# Nanobody replacements against an HTH arsR-type domain-containing protein

The target is an HTH arsR-type domain-containing protein from Methanocorpusculaceae.

Target sequence: MTEQIFKALGDATRLRIVALLMQRELCVCEVMDCLDLSQPNASRHLTILKNAGVLSGRKQAQWAYYKISETFPEELYQYLSKTAPEIPGYAAAIERLHNSTAAEKCGCTHEEKKS

Starting nanobody, numbered sequentially along the chain: QVQLQESGGGLVMTGGSLRLSCAVSGRSYRIHAIAWFRQAPGKEREFVSGMTWLIERTYSADSVKDRFTISRDKTKNTVYLQMNSLKPEDTAVYYCAAIRNLRPNGLFIAGEYDYWGQGTQVTVSS

Here is the predicted structure of the unmutated complex.
Amino acid sequence: MTEQIFKALGDATRLRIVALLMQRELCVCEVMDCLDLSQPNASRHLTILKNAGVLSGRKQAQWAYYKISETFPEELYQYLSKTAPEIPGYAAAIERLHNSTAAEKCGCTHEEKKS
Amino acid sequence: QVQLQESGGGLVMTGGSLRLSCAVSGRSYRIHAIAWFRQAPGKEREFVSGMTWLIERTYSADSVKDRFTISRDKTKNTVYLQMNSLKPEDTAVYYCAAIRNLRPNGLFIAGEYDYWGQGTQVTVSS
């Protein structure tokens, strides 16, 4: 498990994906838009992260959503949250996330959460 | 699990200032945002001011944006609401609330918030 996690995080793109998901839950379309990735490329990275236990995924209707796994080690989460701003491309990805309309264009819904 | 505890409420005269505090404990590093809401007697809970947790981007309701400021002290793990130029209309119970999984525009919606404090009363007299 620990070895798998470090192997999954040993990639610049996957570190950027994790940094985005520390902001909020995202669907594949949002990851694609924020990091300028093709769907196959984004899906491959997300699958690697999910299989390593870094992310958890869920589906609703035809959409896949991702968040940092509840079982992801707390100490690694804290380390990454402190070092995320130093990841190359972080500021650009965060700015794109805040300006993104990808969820609306793709039709991703955020109606899972009840008050 | 996140626990939120408000303090700093009280009675203040119109034009006065007050600073509310929200002590945050538990697994707070995994929340996405925190906000202040308020509820006056007979009214619904309304958004006052909020902050994204990691980047600390701030948002405030139009009615308070020139008078209220949200801020955070990471060393004390405490969020503040500085309220200046208070008006009788600001009289309400003020709540601190946190979102674990923030969705677009979810910051402004009380129903999106997972954790709530017990509230602190602010009364502005004329």
């Amino acid at each position: 498990m620990t070895e798998q996690i470090f192997k999954a995080l040993g990639d610049a793109t996957r570190l950027r994906i994790v940094a985005l998901l520390m902001q909020r839950e995202l669907c594949v379309c949002e990851v694609m838009d924020c990091l300028d990735l093709s769907q196959p490329n984004a899906s491959r990275h997300l699958t690697i992260l999910k299989n390593a236990g870094v992310l958890s995924g869920r589906k609703q209707a035809q959409w896949a959503y991702y968040k940092i796994s509840e079982t992801f080690p707390e100490e690694l989460y804290q380390y990454l949250s402190k070092t995320a701003p130093e990841i190359p491309g972080y500021a650009a990805a965060i700015e794109r996330l805040h300006n993104s309309t990808a969820a609306e264009k793709c039709g991703c819904t955020h109606e899972e959460k009840k008050s | 699990q996140v626990q939120l505890q408000e303090s700093g409420g009280g009675l203040v005269m119109t034009g006065g200032s007050l600073r509310l505090s929200c002590a945050v404990s538990g697994r707070s590093y995994r929340i996405h945002a925190i906000a202040w809401f308020r509820q006056a007697p007979g009214k619904e809970r309304e958004f006052v001011s909020g902050m994204t947790w990691l980047i600390e981007r701030t948002y405030s309701a139009d009615s308070v944006k020139d008078r209220f400021t949200i801020s955070r002290d990471k060393t004390k793990n405490t969020v503040y609401l500085q309220m200046n130029s208070l008006k009788p209309e600001d009289t309400a119970v003020y709540y601190c609330a946190a979102i674990r999984n923030l969705r677009p525009n979810g910051l402004f919606i009380a129903g999106e918030y997972d954790y709530w404090g017990q509230g602190t009363q602010v009364t502005v007299s004329s």

All structures and binding effects described here are computed, not measured.

## 1. Mutant I55A+R103N

In the starting nanobody, CDR2 Ile55 rests on target Gln23 and Ile94, while CDR3 Arg103 lies against target His110, near the like-charged Arg58. The modelled interface deteriorates, so the starting design remains the current lead.

Ala55 hardly reaches its partners, Asn103 keeps the His110 contact, and binder Arg30 loses a hydrogen bond to the target's Ile68 backbone. Reduced packing may outweigh any relief from charge repulsion, but neither replacement is tested alone.

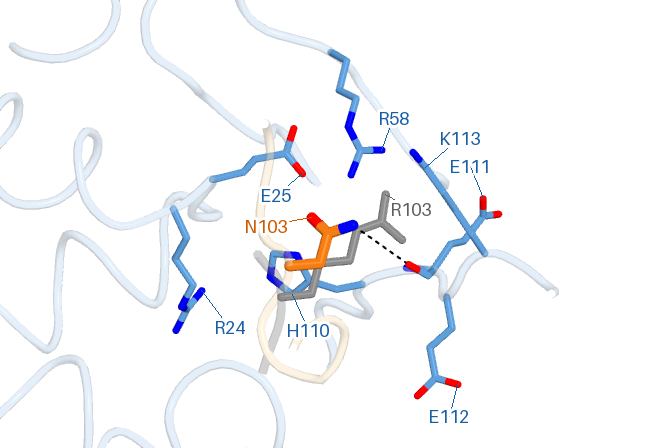
R103N, with the old side chain gray, the new one orange and target residues, including Arg58 and His110, blue. Each close-up shows one of several predicted models, with close polar atoms joined by dashes; a bond that most other predictions lack is treated as absent in the text.

## 2. Mutant Y29H+I99Q+G111A

CDR1 Tyr29 hydrogen-bonds to target Glu74 and leans on Tyr77 and Gln78. CDR3 Ile99 and Gly111 have no stable target contacts. The modelled interface deteriorates sharply, and the mutant is dropped.

The nanobody can no longer be placed reliably. Losing tyrosine's bulk need not be the cause, since histidine may fit poorly or the other replacements may disturb CDR3.

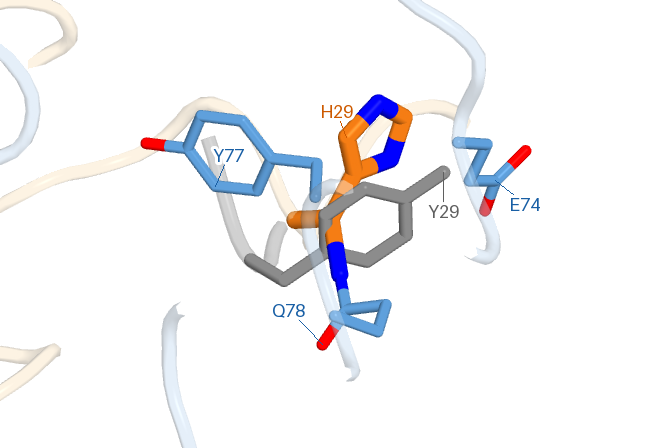
Y29H beside target Glu74, Tyr77 and Gln78.

## 3. Mutant R30G+L102I

CDR1 Arg30 hydrogen-bonds to the target backbone at Ile68 and Ser69 and lies against Tyr77. CDR3 Leu102 contacts target Arg24. This pair makes the modelled interface much worse and is discarded.

No dependable binding pose emerges. Glycine cannot replace arginine's side-chain bonds and adds flexibility, which is a plausible cause, although the beta-branched isoleucine may contribute.

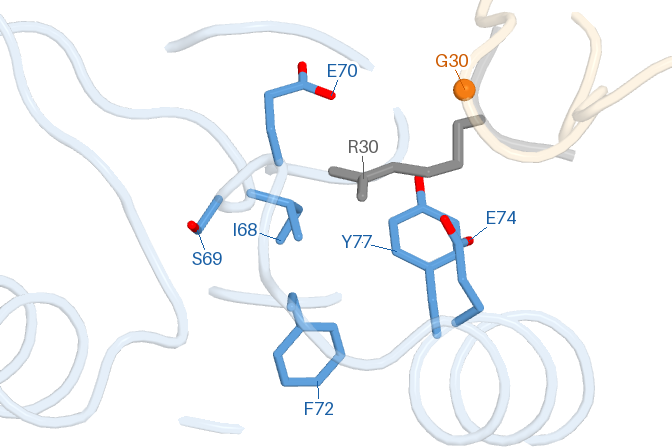
R30G, laid onto the earlier design's pose, with target Ile68, Ser69, Glu74 and Tyr77.

## 4. Mutant Y29S+H32Q+N101L

Binder Tyr29 sits on the target helix bearing Glu74, Tyr77 and Gln78. CDR1 His32 meets target Gln23 and Arg24, and CDR3 Asn101 only grazes target Lys67. The modelled interface improves, making this the current lead.

Ser29 retains the Glu74 hydrogen bond and Gln78 contact. Gln32 hydrogen-bonds to the target backbone at Leu21 and Met22, and Leu101 settles against target Glu25 and Lys67. Binder Arg30 trades its backbone bond at target Ile68 for one at Phe72 and gains a salt bridge to Glu74.

Glutamine's flexible amide probably suits the exposed backbone, while leucine can cover the aliphatic parts of charged side chains. The credit belongs to the combination.

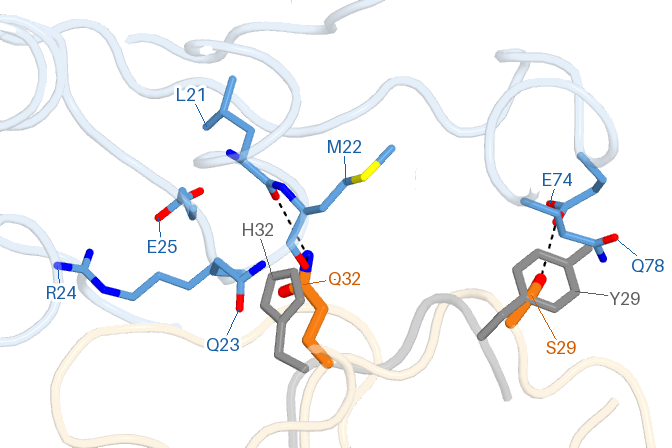
H32Q and Y29S with target Leu21, Met22, Gln23, Glu74 and Gln78.

## 5. Mutant R57S+R103G

CDR2 Arg57 forms a salt bridge with target Glu95 and a hydrogen bond with His98. Binder Arg103 now pairs with target Glu25 and touches His110 and Glu112. A large deterioration of the modelled interface follows, and the current lead stands.

The pose becomes too uncertain to read. Removing long, charged side chains from both loops probably costs too much contact at once.

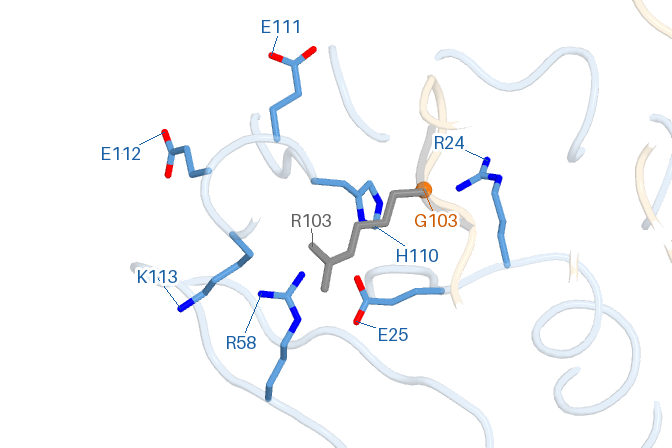
R103G near target Glu25, Arg58, His110 and Glu112.

## 6. Mutant R27Q+L102Y

CDR1 Arg27 only brushes target Glu74 in the current lead. Binder Leu102 rests on target Arg24 and shares a backbone-to-backbone hydrogen bond with Glu25. The modelled interface deteriorates badly, so neither replacement is kept.

Gln27 has no lasting contact, while Tyr102 preserves leucine's interactions. These contacts do not explain so large a loss.

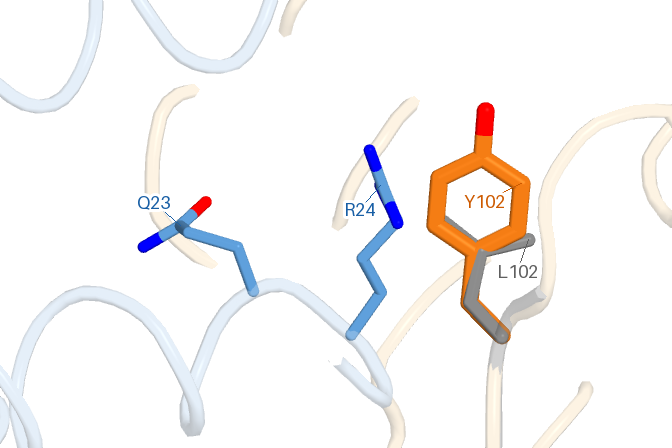
L102Y beside target Gln23 and Arg24.

## 7. Mutant R30H+Q32N

Binder Arg30 engages target Glu74, Tyr77 and the backbone of Ser69 and Phe72. Binder Gln32 bonds to the backbone of target Leu21 and Met22. With both replaced, the modelled interface deteriorates severely, and the current lead stays.

There is no trustworthy pose to inspect. Both new side chains are shorter, suggesting that polarity is insufficient without the reach to meet the target backbone.

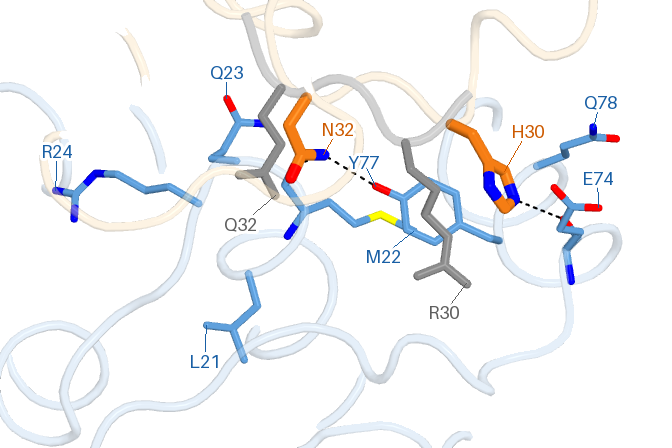
R30H and Q32N with target Leu21, Met22, Glu74 and Tyr77.

## 8. Mutant I55T+R57Y

Binder Ile55 touches target Ile94, and binder Arg57 engages Glu95 and His98 on the same target helix. The modelled interface improves, and both replacements enter the current lead.

Thr55 keeps the Ile94 contact and adds hydrogen bonds to target Gln23 and His98. Tyr57 lies against His98, giving up arginine's salt bridge and hydrogen bond. Threonine offers a hydroxyl on a similarly branched side chain, and an aromatic ring may suit the histidine surface.

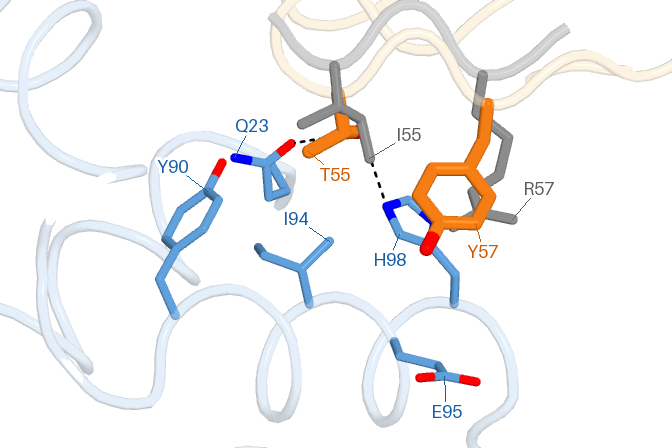
I55T and R57Y with target Gln23, Ile94, Glu95 and His98.

## 9. Mutant Y57R

Binder Tyr57, resting on target His98, reverts to arginine while Thr55 stays. The modelled interface deteriorates, so tyrosine is retained.

Arg57 recovers its bonds to target Glu95 and His98, but binder Thr55 loses its own His98 hydrogen bond. This isolates position 57: alongside Thr55, tyrosine is preferred, perhaps because ring packing is worth more than an exposed salt bridge.

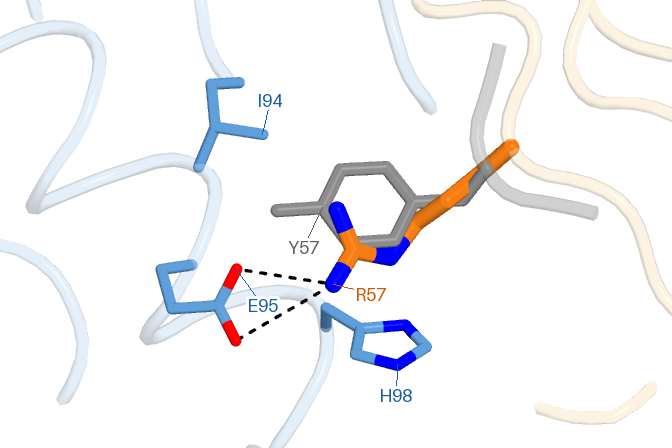
Y57R beside target Ile94, Glu95 and His98.

## 10. Mutant G106S

CDR3 Gly106 makes no persistent contact with the target. Replacing it improves the modelled interface, and Ser106 joins the current lead.

Serine also stays off the target. Elsewhere, binder Tyr59 gains packing and a hydrogen bond with target His98, while binder Thr55 loses its bond to that residue. Serine may restrict the loop's flexibility, but the effect appears indirect and the mechanism is uncertain.

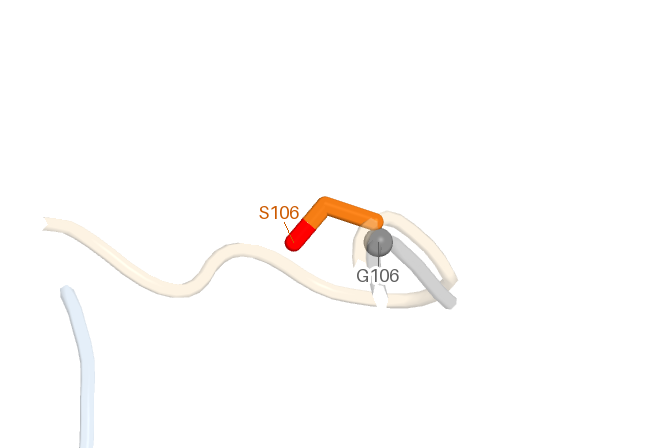
G106S, with no target residue close enough to draw.

## 11. Mutant T52I

CDR2 Thr52 has no regular partner on the target. The modelled interface deteriorates with isoleucine, and threonine stays.

Ile52 just skims target Gln23, and binder Arg103 loses a hydrogen bond to the target's His110 backbone. That loss may matter, though the contacts do not show how it arises from CDR2.

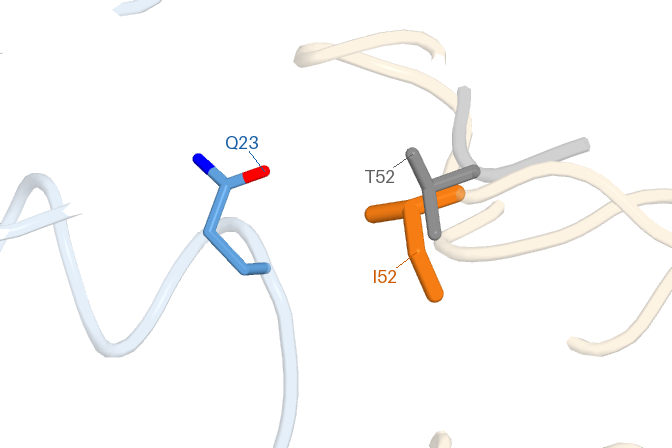
T52I near target Gln23.

## 12. Mutant T52I+A110P+G111E

Binder Thr52 and the CDR3 residues Ala110 and Gly111 all lack stable target contacts. The result is a poorer modelled interface, and nothing is carried forward.

Ile52 now touches target His98, and binder Thr55 bonds to it again, but binder Tyr59 loses its packing there. Binder Arg103 loses its backbone bond to target His110 and its packing against Glu112. The losses apparently outweigh the gains.

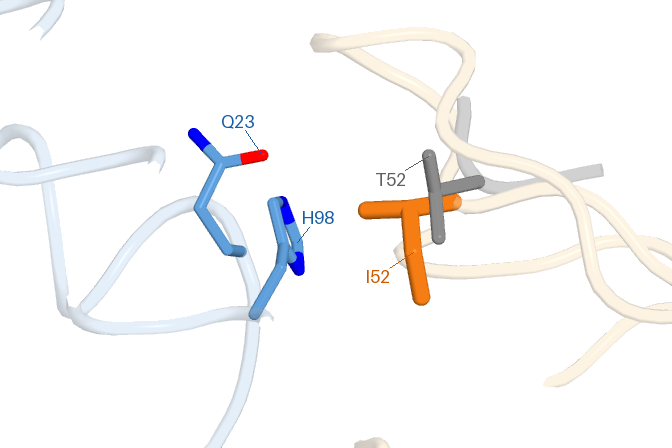
T52I with target Gln23 and His98.

## 13. Mutant T52I+I99P

Neither Thr52 nor Ile99 of the binder consistently touches the target. The modelled interface is essentially unchanged, so the current lead stays.

Pro99 remains off the target. Binder Ile52 and Thr55 engage target His98, while binder Tyr59 exchanges its contacts there for a bond to the His98 backbone. Binder Leu54 gains contact with target Gln23, and binder Gln32 loses its bond to target Leu21. These shifts seem to cancel.

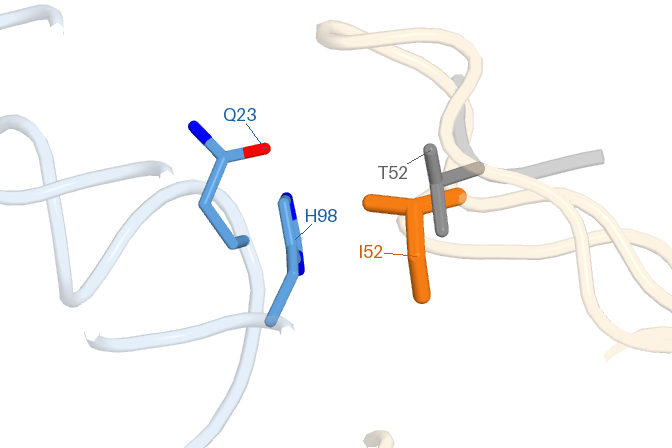
T52I alongside target Gln23 and His98.

## 14. Mutant I99P

Binder Ile99, which has no steady partner, is now replaced alone. The modelled interface holds about level, and proline is not adopted.

Pro99 makes no lasting contact. Binder Thr52 and Thr55 gain contacts with target His98, and binder Pro104 with target Tyr65, while binder Gln32, Leu54 and Tyr59 each give up an interaction. Proline seems tolerated, and comparison with the previous mutant suggests that T52I adds nothing beside it.

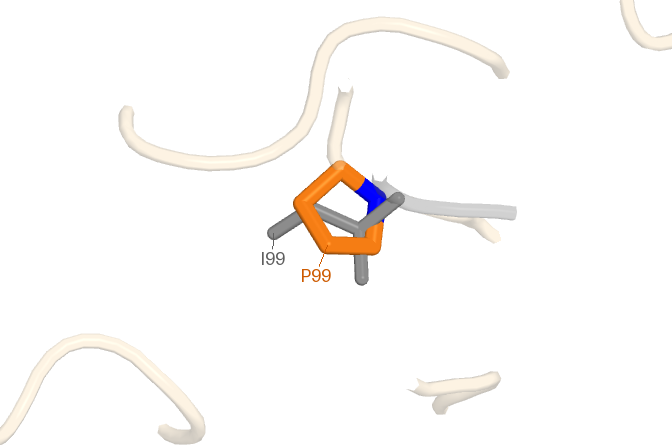
I99P, with no target residue near enough to show.

## 15. Mutant R100E+L101R+R103K

In CDR3, Arg100 pairs with target Glu70, and Leu101 covers target Glu25 and Lys67. Binder Arg103 forms salt bridges with target Glu25 and Glu112 and bonds to the His110 backbone. The modelled interface deteriorates greatly, and the mutant is rejected.

Glu100 loses hold of the target, and Arg101 puts positive charge beside target Lys67. Lys103 touches Glu25 without arginine's salt bridges and remains near target Arg58. Poorer charge matching is the likely cause, though the individual effects cannot be separated.

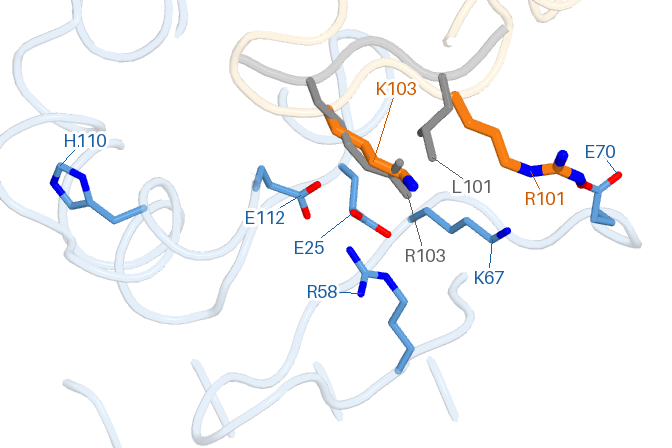
R103K and L101R with target Glu25, Arg58, Lys67, His110 and Glu112.

## What the target wants from a binder

The best design is mutant 10, carrying Y29S+H32Q+I55T+R57Y+N101L+G106S. Its modelled interface is confidently predicted and far better than the starting one.

Final sequence: QVQLQESGGGLVMTGGSLRLSCAVSGRSSRIQAIAWFRQAPGKEREFVSGMTWLTEYTYSADSVKDRFTISRDKTKNTVYLQMNSLKPEDTAVYYCAAIRLLRPNSLFIAGEYDYWGQGTQVTVSS

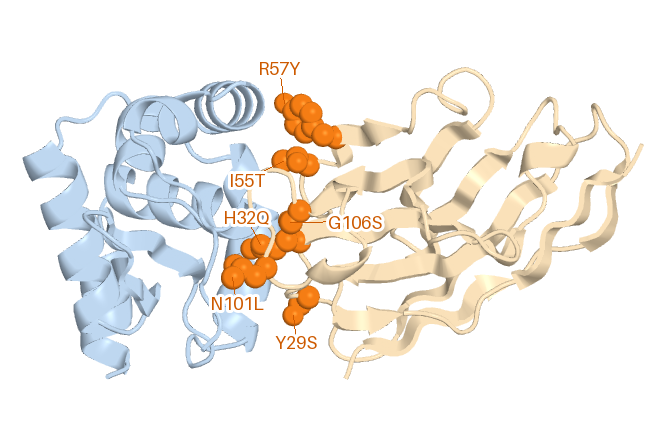
The final complex, with the target pale blue, the binder pale orange and side chains that differ from the start as orange spheres.

In CDR1, the predictions favor long hydrogen-bond donors that reach the target backbone: Arg30 for target Ser69 and Phe72, and Gln32 for target Leu21 and Met22. Alongside these, a small hydroxyl side chain at position 29 suffices for target Glu74.

Around CDR2, they favor Leu54 against target Met22, Thr55 between target Gln23 and Ile94, and the aromatic Tyr57 and Tyr59 at target His98.

In CDR3, they favor Arg100 and Arg103 facing target glutamates, uncharged Leu101 beside target Lys67, and Leu102 and Pro104 on target Arg24. Binder Ser106 helps without a direct contact.

The predictions disfavor combinations that shorten binder Arg30, Gln32 or Arg103, replace Leu102, or set like charges together, although that evidence comes from grouped replacements. Nor do they reward every added salt bridge, as the preference for tyrosine at binder position 57 shows.